Minibinder variants against an iron-sulfur cluster assembly accessory protein

The target is an iron-sulfur cluster assembly accessory protein from Gammaproteobacteria.

Target sequence: MITVTPAAATQVRTASVQGNAIGLPLRIAIQTKPDGGFHYLMGFDDQEKAGDQKMESEGVTLVVDDASQPLVAGMTLDYVEIDGKLEFVFINPNDPNYRPPQA

Starting binder sequence: MKLYIVKYVDKDGKFRRIVMLEPYELSPKELKELAVIVYLYYIKYPDAVKEARIEDENGNLLAVFTREELLNN

Predicted starting complex, target first:
């Protein structure tokens, strides 16, 4: 299950307005990079595919393709400031480059 | 964050519109990579696609790739 923070949910809704995609689910997919890390794809898409899983968090409807489902289990989508710029962050325990929070 | 409108046009002129969220402004090379990745992950009927078109959030055409260009990446 993916968790969307309130800040991330607000920005997803803002992006849907900007992209004229209001009411469309947010599709999240993971592509493994040549170095073993994860590349995250995030986009609004109205086409169902066989094996898709739908879920909802903070009022955001998410769709995850079959291959990506084990890779996103337990992930949090957050929207935070990095180097003075607000960005989406994928906090994912399945990502080989993930570093858990230090106590 | 930048929005990219990716359109896949079939030989009948119908298109599929996907709105992608990217963390930064993409270079021309990265626009092709985006078109290829969306083609592989988002498009249900890839054999029907004639070309991919990428627009910015204002509808300005940024790039066009034929199906052959998408497959030869």
């Amino acid at each position: 299950m993916i968790t969307v923070t309130p800040a991330a949910a607000t920005q997803v809704r803002t992006a849907s307005v900007q992209g004229n995609a209001i009411g469309l689910p947010l599709r999240i997919a993971i592509q493994t990079k040549p170095d073993g890390g994860f590349h995250y794809l995030m986009g609004f898409d109205d086409q169902e595919k066989a094996g898709d899983q739908k879920m909802e968090s903070e009022g955001v409807t998410l769709v995850v393709d079959d291959a990506s489902q084990p890779l996103v289990a337990g992930m949090t989508l957050d929207y935070v400031e990095i180097d003075g710029k607000l960005e989406f962050v994928f906090i994912n325990p399945n990502d080989p480059n993930y570093r858990p929070p230090q106590a | 964050m930048k929005l990219y409108i990716v359109k896949y046009v079939d030989k009948d002129g119908k298109f599929r519109r996907i709105v992608m969220l990217e963390p930064y402004e993409l270079s021309p090379k990265e626009l092709k990579e985006l078109a290829v990745i969306v083609y592989l992950y988002y498009i249900k009927y890839p054999d029907a696609v004639k070309e991919a078109r990428i627009e910015d959030e204002n509808g300005n055409l940024l790039a066009v790739f034929t199906r052959e260009e998408l497959l030869n990446n």

All structures and binding effects here are model predictions, and experiments might show otherwise.

1. Changing binder Arg17 to Ala, Leu21 to Lys and Lys44 to Arg is predicted to weaken binding greatly relative to the starting design. On the binder's second strand, Arg17 originally hydrogen-bonds to the backbone of target Gly19, while Leu21 nestles against target Ala15, Met42 and Phe44. Loop residue Lys44 only grazes the target. The variant cannot be placed reliably, so its contacts are unknown. A charge in leucine's nonpolar surroundings is a plausible cause, but the substitutions are not tested separately here.

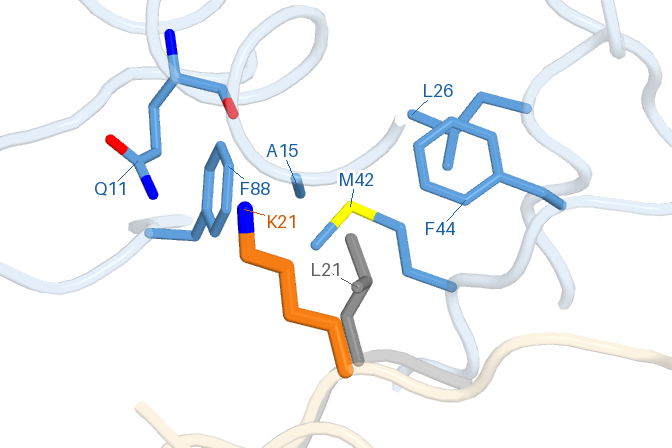
Binder Leu21 to Lys, overlaid on the earlier design's pose, with the old side chain gray, the new one orange and target residues including Ala15, Met42 and Phe44 blue. In every panel, a dashed line is a polar contact in that particular model; a bond that most other predictions lack is treated as absent in the text.

2. Ile37 to Asp, in the binder's first helix, is predicted to strengthen binding. Aspartate keeps isoleucine's contact with target Leu41 and adds a hydrogen bond to target His39, which may account for the gain. Binder Tyr42 and Lys44 also pick up contacts with target Leu41 and Lys49, respectively. This variant becomes the current lead.

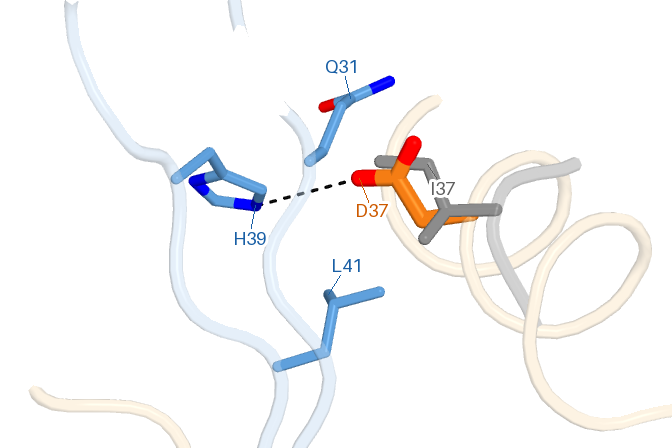
Binder Ile37 to Asp beside target Gln31, His39 and Leu41.

3. Arg17 to Ala on its own weakens predicted binding. The binder's arginine hydrogen-bonds to the backbone of target Gly19 and Asn20, whereas alanine makes no lasting contact. A long hydrogen-bond donor probably suits the backbone carbonyls at this end of the target helix. Arg17 stays.

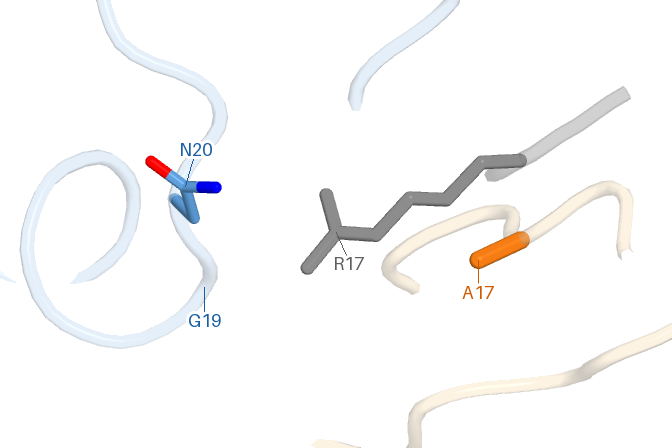
Binder Arg17 to Ala with target Gly19 and Asn20.

4. Together, Leu3 to Phe, Leu21 to Val and Pro23 to Ala are predicted to weaken binding sharply. Binder Val21 preserves the backbone hydrogen bond with target Met42 and touches target Phe88, but no longer reaches Ala15 on the target helix. On the binder's first strand, Phe3 meets target Gln18 as leucine does, and loop residue Ala23 only brushes the target. Valine may underfill leucine's space, though its share of the loss is uncertain. None is kept.

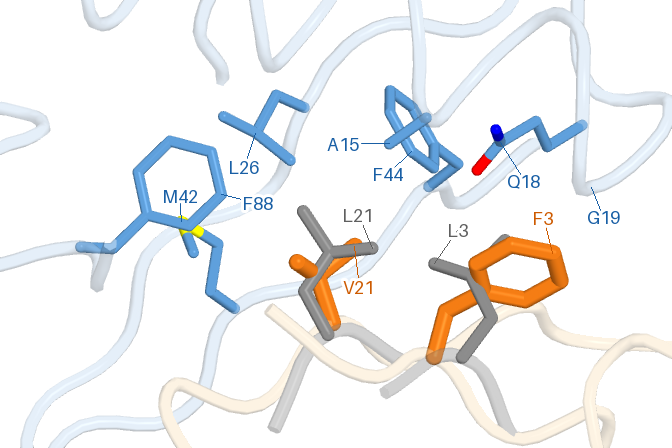
Binder Leu21 to Val and Leu3 to Phe among target Ala15, Gln18, Met42, Phe44 and Phe88.

5. A large drop in predicted binding follows Leu21 to Gly, Ile43 to Leu and Glu57 to Arg. No dependable bound arrangement emerges. Binder loop positions 43 and 57 have no stable target contact in the current lead, so suspicion falls on glycine, which removes a hydrophobic side chain and may loosen the strand. The current lead stands.

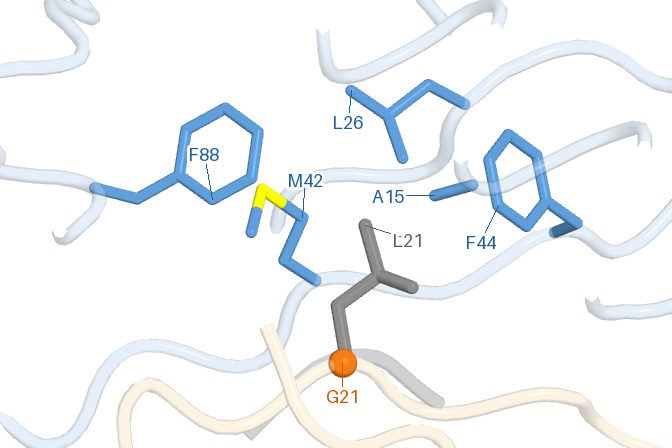
Binder Leu21 to Gly near target Ala15, Met42 and Phe44.

6. Combining Leu3 to Phe, Met20 to Phe and Asp37 to Asn is predicted to weaken binding greatly. Binder Met20, on the second strand, lies along target Leu41, Met42 and Gly43, and phenylalanine retains only Leu41. Binder Tyr42 also loses hydrogen bonds to the target backbone. Meanwhile, binder Asn37 still bonds to target His39 and binder Phe3 touches more of the target helix. The rigid ring at position 20 may disturb nearby packing, but it is never tested alone. All three are dropped.

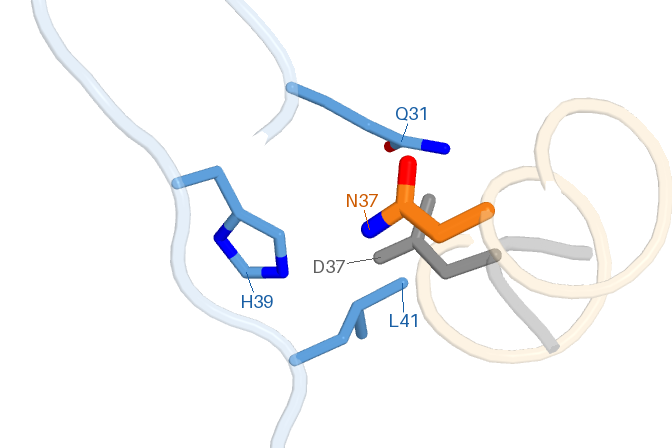
Binder Asp37 to Asn with target Gln31, His39 and Leu41.

7. The single substitution Leu21 to Phe is predicted to weaken binding severely. The ring keeps leucine's contacts and additionally reaches target Leu26, Gly43 and Phe88, but binder Met20 and Tyr42 lose their packing against target Gly43, and binder Tyr41 leaves target Ala29. The hydrophobic pocket seems to have a preferred size, with extra bulk costing fit elsewhere. Leu21 is retained.

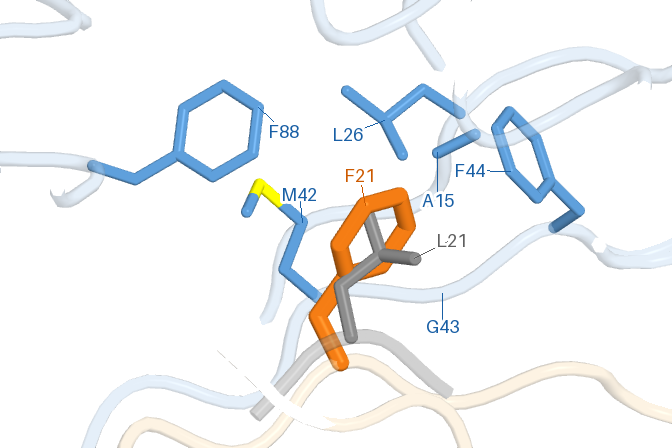
Binder Leu21 to Phe among target Ala15, Leu26, Met42, Phe44 and Phe88.

8. Asp37 to Leu, Tyr42 to Leu and Lys44 to Arg jointly strengthen predicted binding. Binder Leu37 gives up the hydrogen bond to target His39 and rests against target Gln31 and Leu41. On the same helix, Leu42 still touches target Arg27 and Leu41 but lacks tyrosine's hydrogen bonds to their backbone. Binder Arg44 forms salt bridges with target Asp65 and Asp66. This round alone cannot apportion the gain, and all three pass into the current lead.

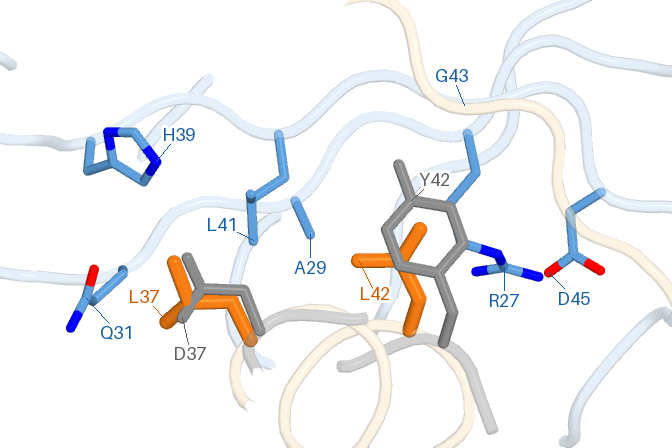
Binder Tyr42 to Leu and Asp37 to Leu facing target Arg27, Gln31, His39 and Leu41.

9. Reverting Arg44 to Lys leaves predicted binding about the same. Lysine keeps the salt bridge to target Asp65 and loses the one to Asp66. Either positive side chain appears adequate in this binder loop, so arginine is unlikely to explain round 8 by itself. The current lead keeps Arg44.

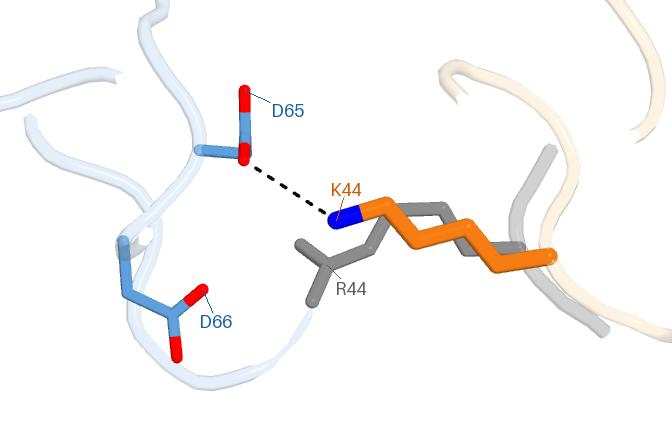
Binder Arg44 to Lys opposite target Asp65 and Asp66.

10. Returning Leu42 to Tyr makes little difference to predicted binding. Tyrosine hydrogen-bonds to the backbone of target Arg27, Leu41, Met42 and Gly43, but binder Tyr8 loses its bond to target Gln47, and binder Arg44 its salt bridge to target Asp65. These changes may cancel, and Leu42 stays. Taken with round 9, this points indirectly to binder Leu37 as the useful change in round 8.

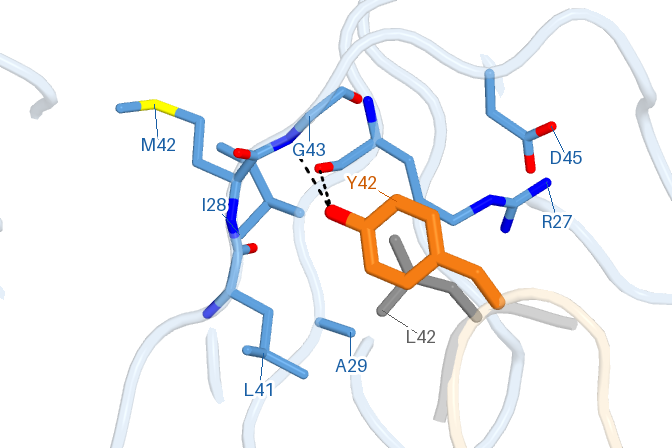
Binder Leu42 to Tyr beside target Arg27, Leu41, Met42 and Gly43.

11. Tyr24 to Arg, Leu40 to Lys and Leu42 to Tyr are together predicted to strengthen binding. Binder Tyr42 again bonds to the target backbone, and binder Tyr41 regains contacts with target Ala29 and Lys49. Binder positions 24, in a loop, and 40, in the first helix, have no persistent target contact before or after. Since Tyr42 alone is neutral, the added positive residues probably contribute, though the contacts do not show how. The current lead takes all three.

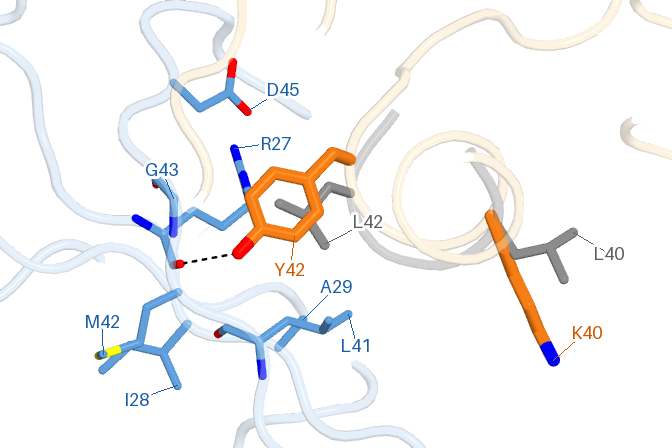
Binder Leu42 to Tyr and Leu40 to Lys, with target Arg27, Leu41, Gly43 and Asp45.

12. With Asp10 to Glu, Leu21 to Lys and Arg44 to Val, binding is predicted to weaken greatly. In the current lead, Leu21 fills its hydrophobic pocket, Arg44 bonds to the backbone of target Glu48, and first-strand Asp10 scarcely reaches target Gln47. The variant has no trustworthy placement and is set aside. As in round 1, the cost of burying lysine is a likely but unisolated cause.

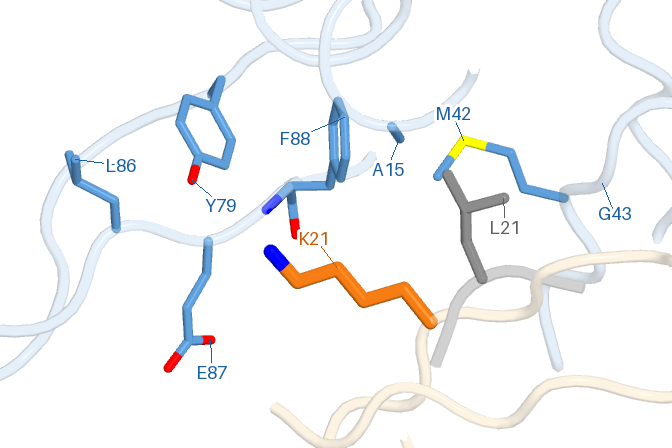
Binder Leu21 to Lys with target Ala15, Met42, Tyr79 and Phe88.

13. Predicted binding weakens with Leu3 to Phe, Leu37 to Glu and Ala52 to Leu. Binder Glu37 trades contact with target Gln31 for a hydrogen bond to target His39. Binder Phe3 extends to target Ala15 and Gly19, while position 52, on the binder's third strand, remains outside the interface. A bond to target His39 evidently does not guarantee a gain, although no single substitution can be blamed. The current lead is unchanged.

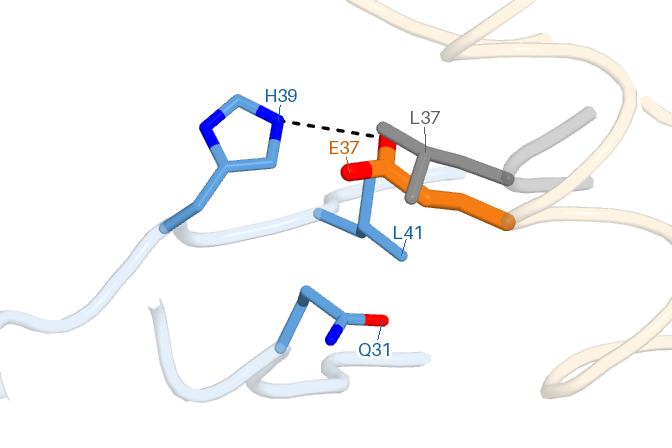
Binder Leu37 to Glu near target Gln31, His39 and Leu41.

14. The set of Leu3 to Phe, Pro28 to Lys and Pro46 to Leu is predicted to weaken binding. Binder Phe3 again adds target Ala15 and Gly19, while binder Met1 loses target Ala15, perhaps displaced by the ring. Binder positions 28, in the first helix, and 46, in a loop, make no lasting target contact, but replacing prolines could alter the backbone's shape. None carries forward.

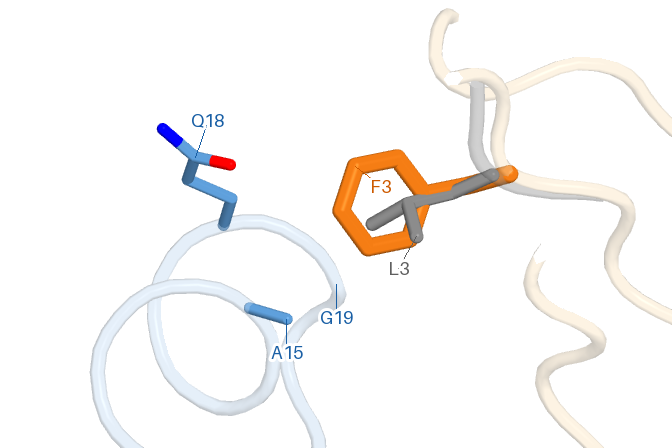
Binder Leu3 to Phe alongside target Ala15, Gln18 and Gly19.

15. Arg16 to Met, on the binder's second strand, is predicted to weaken binding. Both side chains touch target Gln47, so direct contacts explain little, although binder Tyr42 loses its bond to the backbone of target Leu41. Arginine pairs with target Asp45 and Asp46 in the starting design, suggesting that positive charge helps near this acidic loop. Arg16 remains.

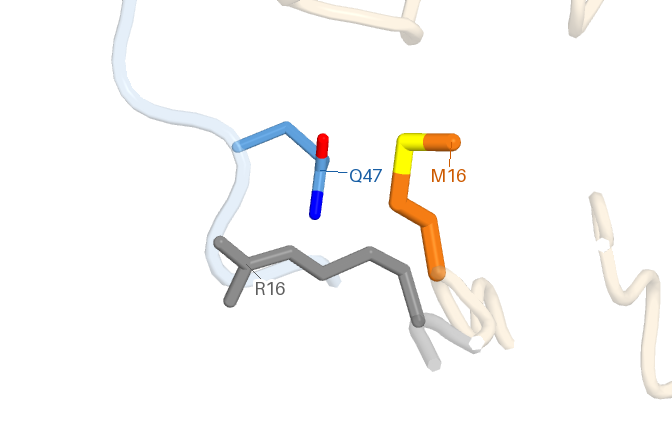
Binder Arg16 to Met next to target Gln47.

16. Introducing Lys29 to Glu, Leu37 to Asp and Arg44 to Glu weakens predicted binding. Binder Asp37 loses target Gln31 without recovering the bond to target His39 seen in round 2. Binder Glu44 still touches target Lys49 but lacks arginine's bond to the backbone of target Glu48. Position 29, in the binder's first helix, stays clear of the target. Added negative charge may be unfavorable near the target's acidic residues, and the set is not adopted.

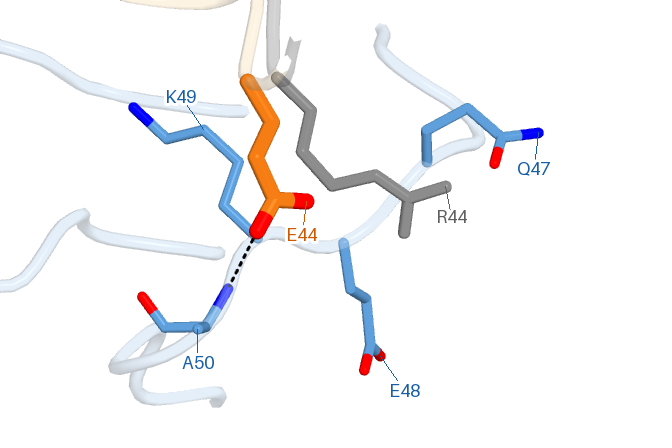
Binder Arg44 to Glu beside target Gln47, Glu48 and Lys49.

The best design overall comes from round 11 and is predicted to bind far more strongly than the start, with a confidently modelled interface. It carries Tyr24 to Arg, Ile37 to Leu, Leu40 to Lys and Lys44 to Arg.

Final binder sequence: MKLYIVKYVDKDGKFRRIVMLEPRELSPKELKELAVLVYKYYIRYPDAVKEARIEDENGNLLAVFTREELLNN

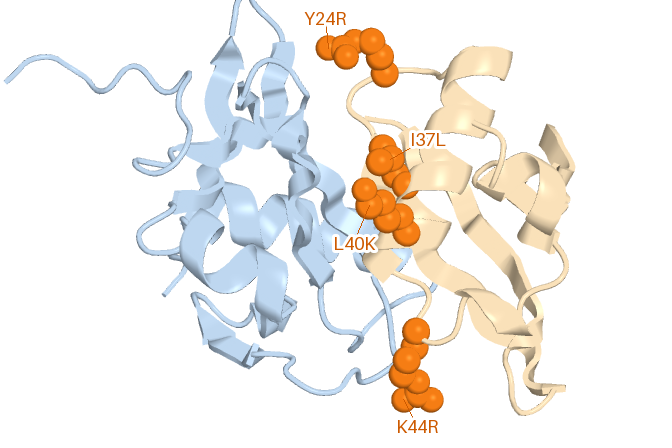
The whole final complex, with the target pale blue, the binder pale orange and side chains that differ from the start as orange spheres.

The predictions favor a binder strand whose Val19 and Leu21 pair with the backbone of target Phe44 and Met42, with Met20 lying along the target strand. Binder position 21 appears to need a leucine-sized hydrophobic side chain: phenylalanine alone is very costly, and every combination containing valine, glycine or lysine there fares far worse. Arginine is favored at binder position 17, where it reaches the target backbone, and at 16, near an acidic target loop.

On the binder helix, Tyr41 covers target Ala29 and Leu41. At binder position 37, aspartate outperforms isoleucine, and indirect evidence favors leucine over both. Position 42 accepts tyrosine or leucine, and loop position 44 accepts arginine or lysine. Binder Arg24 and Lys40 are supported only as a pair alongside Tyr42. On evidence from combined substitutions alone, the predictions discourage phenylalanine at binder positions 3 and 20, and acidic residues placed together at 29, 37 and 44.